# Side-chain substitutions in a minibinder against a Micrococcales CAP domain

A protein surface rich in small side chains poses a packing problem: a partner must come close enough to bury them without stranding nearby polar groups. The site considered here, on a CAP domain-containing protein from Micrococcales, is largely helical and mixes alanines with larger nonpolar residues, glutamates and glutamine.

Target sequence: MGLAVAPLPDGRPMVVVVLGYRADDGAIPAASQGAEEALVLTNAERAAFGLPPLTVSADLNTAAQVQADHQASIGEMTHDGNGGFGERLGAVGYRTGAENVAVGQRSVAEVVQGWISSPGHHANIVNEDMTEMGFAVAFGSDGRAYYAQTFGTR

Starting sequence of the 90-residue minibinder: DEEREEIRERFKSLIDQNPKLREVLRKALRGEPVSPEEALEFQSILYGNLELWRAFAAFVLVAGASEESEKLMKAIRKIFRAAYEAAKAQ

Co-folded model of the target and the binder:
């Protein structure tokens, strides 16, 4: 039974939505729902390793969106573009961070599980020095979704 | 509350429906040895089933709600640690 407090548009609480992955927490839909779903799934993995949860950063979402848009515009999964990752991270006020990218997955859950299953990407997810994350998706003219997950610490 | 209970029971039900997950988790809860192969398989099944992985993520949000939930999280952490060390040795 949903309550309208920071809930999805249909009034269901976020806790119920996360369990069923139904869009029903209104506090999340006004922001990027993809970033909140990615956060919850990333934090589940971190919890399995005994790490504290990350929080979503609007600035890191911006950095992630820049990279997702770049990838979509060129039709290529890459860490390059816009002066490189370090430049993109610095542009949003972070000195320390990491980045995961992907292409082609059909859902946020699928892309996060893909990163978890890849040792290099997994290392970013369970990096104990990170405190915040951002997430974004963009669609290329090839019909594929391009993803970026950006981690940072202040 | 009722929502936390539903989340907890959903995850437990999905675990119980998979004999391999159920067996490995039971071993971890009882302090019995979990081999590197068993730990890797547990993790692989969990990640490979989106419904189960989403249920796990929801469970994590409420895991501090009860002693039973905390014991379950501790067992899962032991399994994940064993799987990580096994994969790293590859």
């Amino acid at each position: 039974m949903g309550l309208a407090v920071a809930p999805l548009p249909d009034g269901r609480p976020m806790v119920v939505v996360v369990l069923g992955y139904r869009a029903d927490d209104g506090a999340i839909p006004a922001a990027s729902q993809g970033a909140e779903e990615a956060l919850v799934l990333t934090n589940a993995e971190r919890a399995a390793f005994g790490l504290p949860p990350l929080t979503v950063s609007a600035d890191l979402n911006t950095a992630a969106q820049v990279q997702a848009d770049h990838q979509a515009s060129i039709g290529e999964m890459t860490h390059d573009g816009n002066g490189g990752f370090g430049e993109r991270l610095g542009a949003v006020g972070y000195r320390t961070g990491a980045e995961n990218v992907a292409v082609g997955q059909r859902s946020v859950a699928e892309v996060v599980q893909g990163w978890i299953s890849s040792p290099g990407h997994h290392a970013n997810i369970v990096n104990e020095d990170m405190t915040e994350m951002g997430f974004a998706v963009a669609f290329g003219s090839d019909g594929r979704a391009y993803y970026a997950q950006t981690f940072g610490t202040r | 509350d009722e929502e936390r209970e539903e989340i907890r029971e959903r995850f437990k039900s999905l675990i119980d429906q998979n004999p391999k997950l159920r067996e490995v988790l039971r071993k971890a809860l009882r302090g019995e040895p979990v081999s590197p192969e068993e730990a890797l398989e547990f993790q692989s099944i969990l990640y490979g089933n989106l419904e189960l992985w989403r249920a796990f993520a929801a469970f994590v949000l409420v895991a501090g709600a009860s002693e039973e939930s905390e014991k379950l999280m501790k067992a899962i952490r032991k399994i994940f640690r064993a799987a990580y060390e096994a994969a790293k040795a590859q």

All structures and effects on binding described here are computed, and none has been tested by experiment. Each step alters the binder and is compared with the current lead, the best design up to that point. Residues belong to the binder unless assigned to the target.

## Glutamate 3 to methionine, glutamate 6 to aspartate, alanine 57 to glutamine, arginine 77 to phenylalanine

Together these substitutions are predicted to impair binding severely, and no reliable pose emerges. In the starting design, the two helix 1 glutamates make little or no contact. Ala57, in helix 4, rests against target Val40 and Leu41, while Arg77, in helix 5, hydrogen-bonds to the backbone of target Ala47. Phenylalanine cannot supply that bond, and glutamine may fit the nonpolar patch poorly. The starting design remains the current lead.

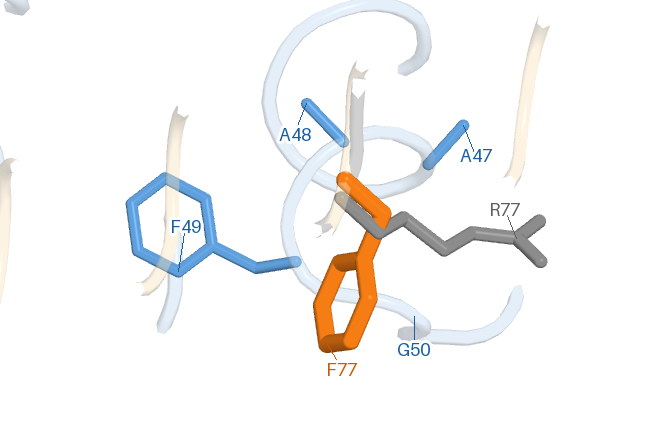
Arginine 77 to phenylalanine, overlaid on the earlier pose near target Ala47 to Gly50, with the old side chain gray, the new one orange and target residues blue. Only one of the repeated predictions is pictured each time, with dashes for its possible hydrogen bonds; only those that persist from model to model count as bonds in the text.

## Phenylalanine 80 to leucine

Leucine here is expected to help greatly. Phe80, in helix 5, lies against target Ala48 and Phe49, whereas leucine touches only Phe49. Val60 and Met73 now reach target Ala48 and Leu61 meets target Met14, although Phe56 loses target Ala44 and Met73 loses target Ala47. The smaller side chain may let the helices settle more favorably. This variant becomes the current lead.

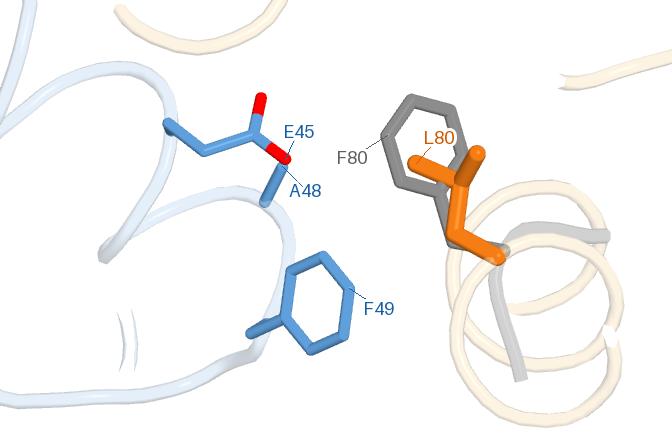
Phenylalanine 80 to leucine beside target Glu45, Ala48 and Phe49.

## Arginine 4 to glutamine, asparagine 49 to leucine, leucine 61 to valine, arginine 81 to tyrosine

This combination is expected to hurt badly, leaving no dependable model of the complex. Arg4 and the loop residue Asn49 only graze the target. Leu61, however, contacts target Met14 and Val18, and Arg81 both lies against target Phe49 and hydrogen-bonds to its backbone. Shortening the leucine or removing the guanidinium group could explain the loss. The set is discarded.

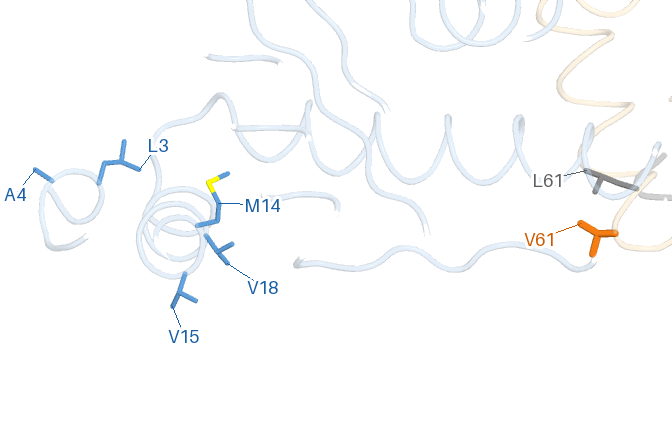
Leucine 61 to valine near target Met14, Val15 and Val18.

## Alanine 58 to arginine, valine 60 to glutamate, leucine 61 to valine, arginine 81 to leucine

A large impairment of binding is predicted, again without a trustworthy pose. In the current lead, Ala58 touches target Leu19, and Val60 covers target Ala44, Ala47 and Ala48. A carboxylate among those methyl groups would probably shed water without finding a polar partner. Leu61 and Arg81 are also replaced again, so the cause cannot be isolated. None of the substitutions is kept.

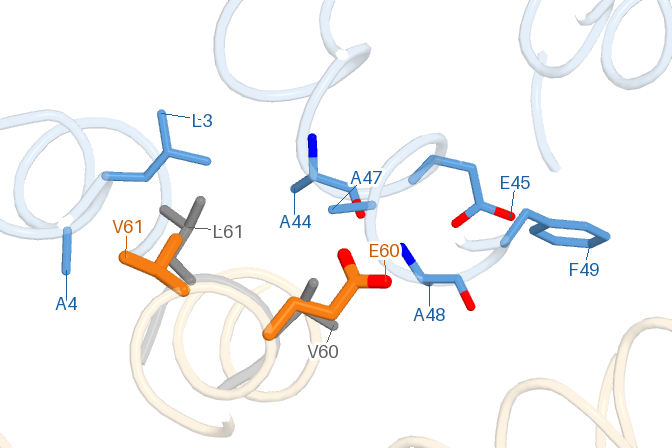
Valine 60 to glutamate and leucine 61 to valine, overlaid on the earlier pose near target Ala44, Ala47 and Ala48.

## Asparagine 49 to aspartate, leucine 50 to methionine, arginine 54 to leucine, alanine 57 to valine

These substitutions are predicted to improve binding, and the pose shifts. Met50, in helix 4, keeps leucine's contacts with target Ala109 and Gln113 and adds Glu110. Position 57 moves from target Val18 to Leu41 and Ala44, a nonpolar surface suited to valine. Position 49 still only brushes target Gln113.

Arg54's hydrogen bonds to the backbone of target Val17 and Val18 disappear, and its replacement merely grazes target Val15. Ala58 also leaves target Leu19, and Leu61 leaves target Met14 and Val18. Closer packing on the target helices may outweigh these losses, though no single substitution can be credited. All four enter the current lead.

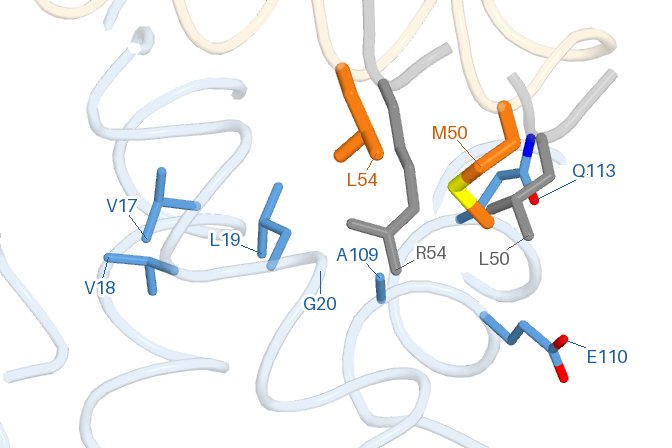
Arginine 54 to leucine and leucine 50 to methionine, with target Val17 to Gly20, Ala109, Glu110 and Gln113.

## Leucine 29 to lysine

Lysine is expected to leave binding about the same. Neither side chain at this helix 2 position makes a lasting target contact, and although the pose shifts, the current lead is retained.

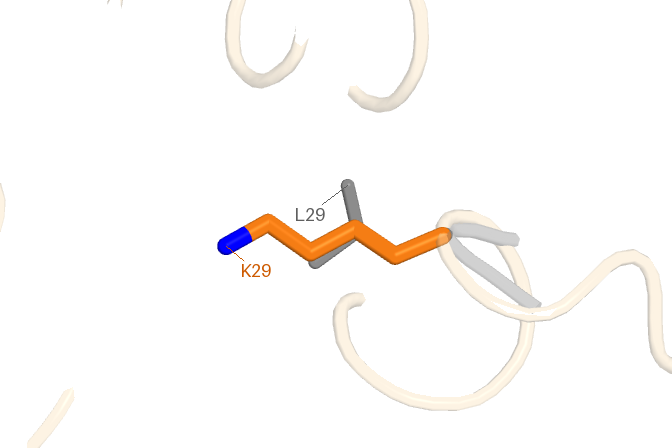
Leucine 29 to lysine, with no target residue near enough to draw.

## Methionine 50 to leucine, tryptophan 53 to phenylalanine, alanine 58 to glutamate, arginine 77 to methionine

The four together are expected to hurt. Trp53 spans target Leu41, Ala109, Val112, Gln113 and Ile116, but the smaller phenylalanine reaches only the last two. Leu50 gives up target Glu110, and position 58 trades target Val15 for Leu3. Met77 touches only target Ala48, forfeiting arginine's hydrogen bonds to the target backbone at Ala47 and Ala48. In the shifted pose Tyr47 gains a backbone hydrogen bond to target Ser117, apparently too little to compensate. The current lead stands.

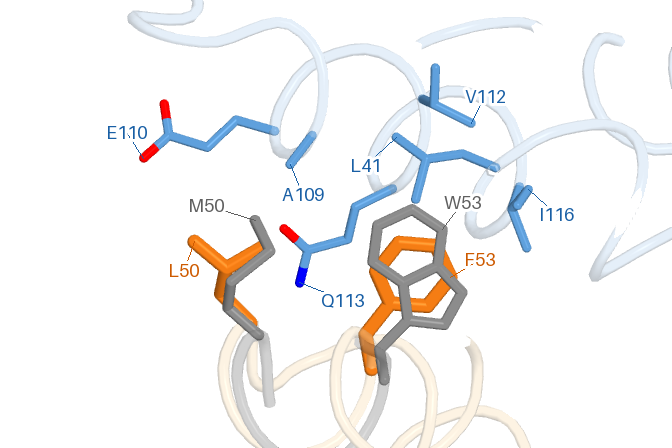
Tryptophan 53 to phenylalanine and methionine 50 to leucine, against target Leu41, Ala109, Glu110, Val112, Gln113 and Ile116.

## Glutamine 43 to phenylalanine, methionine 50 to alanine, alanine 58 to leucine, arginine 77 to alanine

Binding is predicted to be severely impaired, with no credible placement of the binder. Alanine lacks both the reach of Met50 and the hydrogen-bond donors of Arg77, so two separate parts of the interface are probably weakened at once. Added bulk at positions 43 and 58, previously near target His122 and Val15 respectively, may also contribute. The variant is dropped.

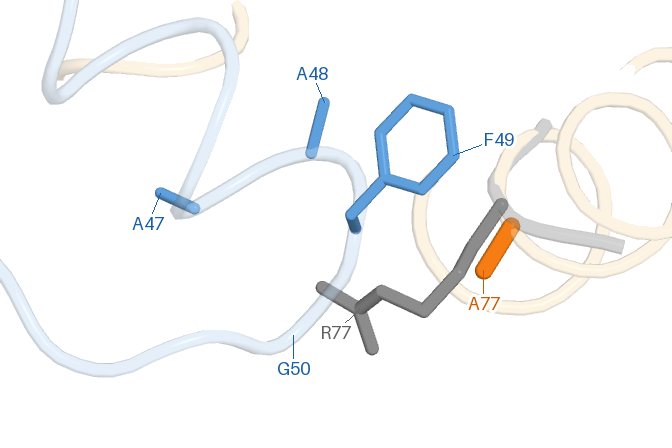
Arginine 77 to alanine, overlaid on the earlier pose beside target Ala47 to Gly50.

## Leucine 80 to isoleucine

This exchange is predicted to make little difference. Isoleucine keeps target Phe49 and adds Ala48, while Tyr47 gains target His122. Either branched aliphatic side chain seems to fit, and leucine stays.

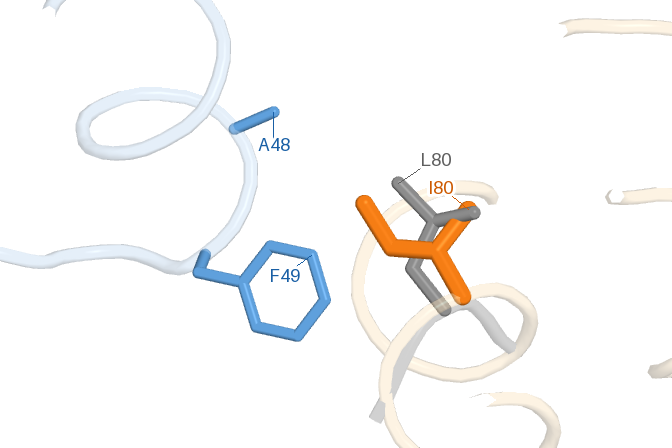
Leucine 80 to isoleucine beside target Ala48 and Phe49.

## Arginine 4 to glutamate

Reversing this charge is expected neither to help nor to hurt. Neither residue engages the target consistently from helix 1, and arginine is kept.

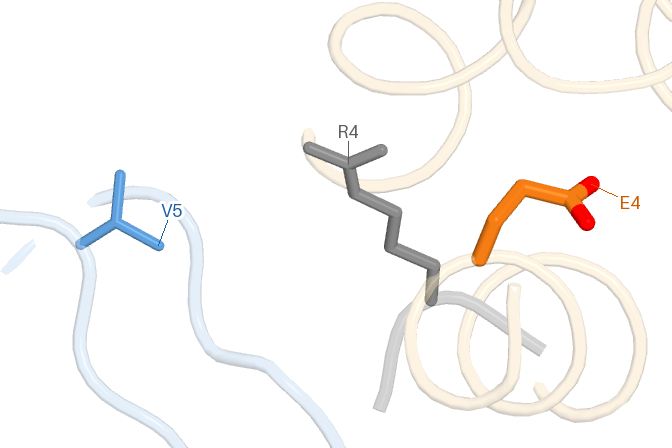
Arginine 4 to glutamate near target Val5.

## Glutamate 6 to lysine, phenylalanine 56 to tryptophan, arginine 77 to glycine, leucine 80 to asparagine

This set is predicted to impair binding. Position 6 stays clear of the target, and Trp56 meets target Ala48 just as phenylalanine does. The clearer losses lie in helix 5: Gly77 forms neither of arginine's hydrogen bonds, and polar Asn80 scarcely reaches target Phe49. Glycine may also weaken the helix. As the pose shifts, Val60 loses target Ala47 and Met73 loses target Ala48. Nothing is carried forward.

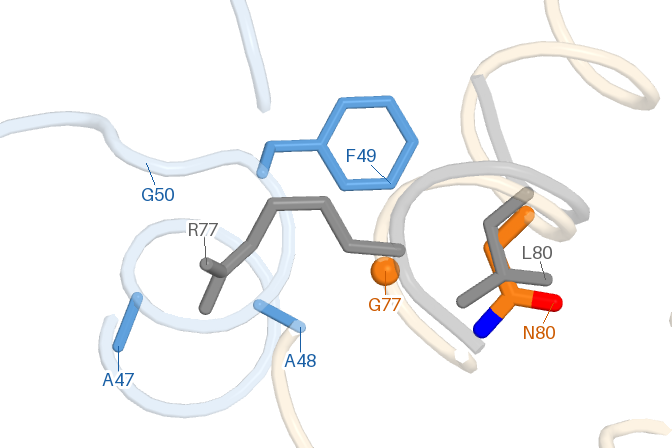
Arginine 77 to glycine and leucine 80 to asparagine, near target Ala47 to Gly50.

## Glutamate 3 to arginine, arginine 4 to glutamine, arginine 77 to valine, leucine 80 to methionine

These changes are expected to hurt considerably. The helix 1 positions remain marginal, and Met80 preserves contact with target Phe49. Val77 still touches target Ala48 and Phe49, but its side chain cannot hydrogen-bond, which suggests that packing alone does not replace arginine. The pose moves, separating Tyr84 from target Ala123 and Ala87 from target Pro119. The current lead is unchanged.

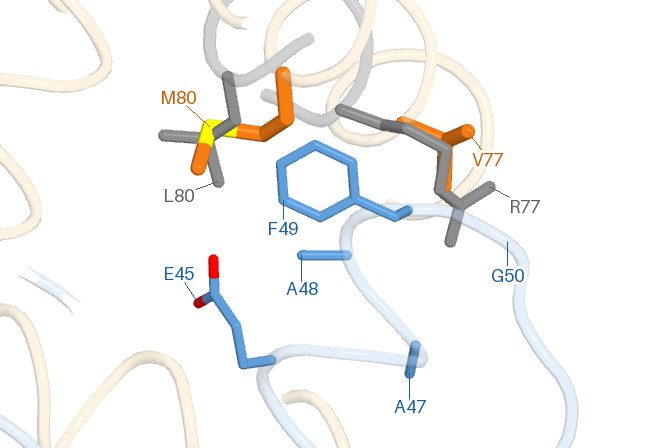
Arginine 77 to valine and leucine 80 to methionine, with target Glu45 and Ala47 to Gly50.

## Aspartate 49 to asparagine

Restoring asparagine has no appreciable predicted effect on binding. Both residues barely reach target Gln113, so the earlier gain from four substitutions probably comes from the other three. Aspartate remains.

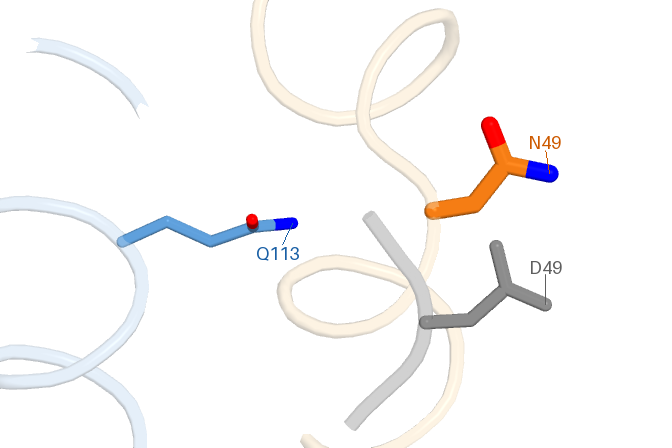
Aspartate 49 to asparagine near target Gln113.

## Glutamine 43 to threonine

Threonine is expected to be roughly neutral. It loses only a glancing contact between this helix 3 position and target His122, and is not adopted.

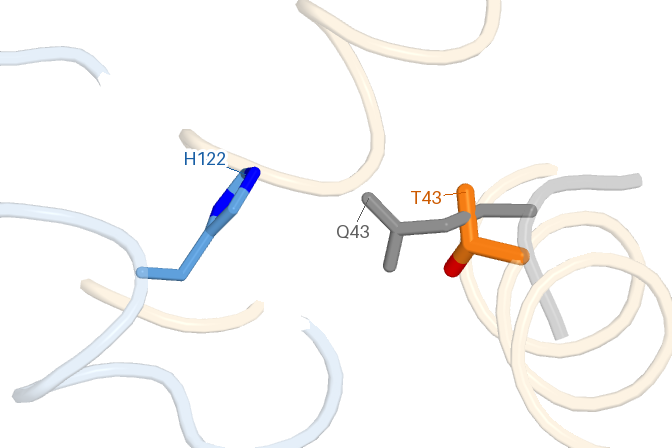
Glutamine 43 to threonine near target His122.

## Tyrosine 84 to phenylalanine

Removing the hydroxyl is predicted to leave binding essentially unchanged. The ring still lies against target Phe49, Ala123 and Val126 and adds His122, suggesting that the aromatic surface is what matters. Tyrosine is retained.

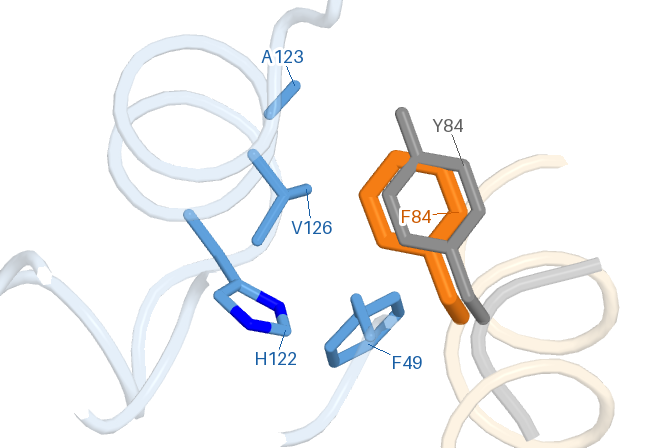
Tyrosine 84 to phenylalanine among target Phe49, His122, Ala123 and Val126.

## Methionine 50 to glutamate, phenylalanine 56 to tryptophan, methionine 73 to phenylalanine, tyrosine 84 to valine

In combination these are expected to hurt greatly. Glu50 only skims target Ala109 and Gln113, perhaps because target Glu110 repels it. Val84 keeps target Phe49 but no longer reaches Ala123 or Val126. The larger residues at 56 and 73 still touch only target Ala48, and Arg77 loses target Gly50 as the pose shifts. The variant is set aside.

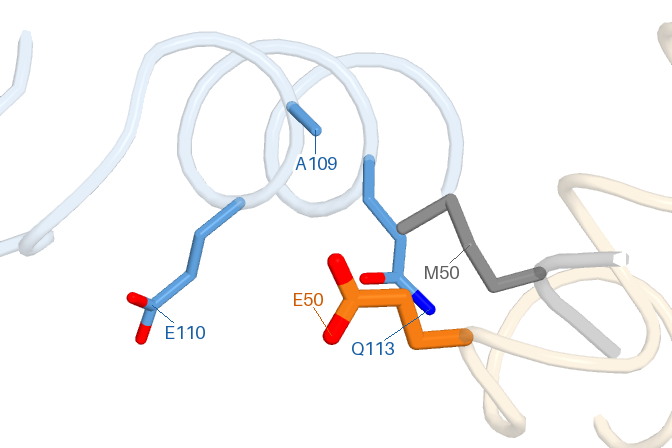
Methionine 50 to glutamate beside target Ala109, Glu110 and Gln113.

## What the target asks of a binder

The best design carries Asp49, Met50, Leu54, Val57 and Leu80. Its interface is modelled with confidence, and it is predicted to bind far better than the starting design.

Final sequence: DEEREEIRERFKSLIDQNPKLREVLRKALRGEPVSPEEALEFQSILYGDMELWLAFVAFVLVAGASEESEKLMKAIRKILRAAYEAAKAQ

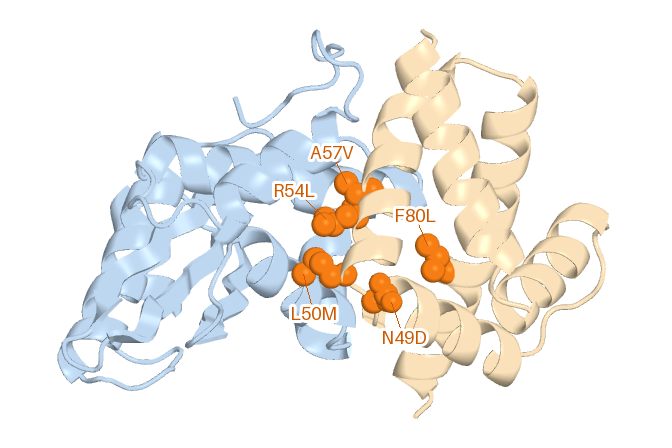
The final complex, with the target pale blue, the binder pale orange and side chains that differ from the start shown as orange spheres.

The predictions favor a mostly nonpolar interface built on helices 4 and 5. In helix 4, flexible Met50 and the broad ring of Trp53 cover the target around Ala109 and Gln113, while Phe56 and the compact Val57 and Val60 cover target Leu41, Ala44, Ala47 and Ala48. From helix 3, Tyr47 hydrogen-bonds to target Glu45 and Gln113.

In helix 5, target Phe49 is best met by leucine or isoleucine at position 80 and an aromatic ring at 84. Arg77 and Arg81 supply hydrogen bonds to the target backbone from Ala47 to Phe49. Every variant replacing either arginine fares worse, although always in the company of other substitutions.

The clearest thing to avoid is phenylalanine at position 80. On the weaker evidence of combined substitutions, the predictions also disfavor acidic residues at 50 and 60, polar ones at 57 and 80, and smaller side chains at 53 and 84. Positions 4, 29, 43 and 49 tolerate the single substitutions tried but offer no predicted gain.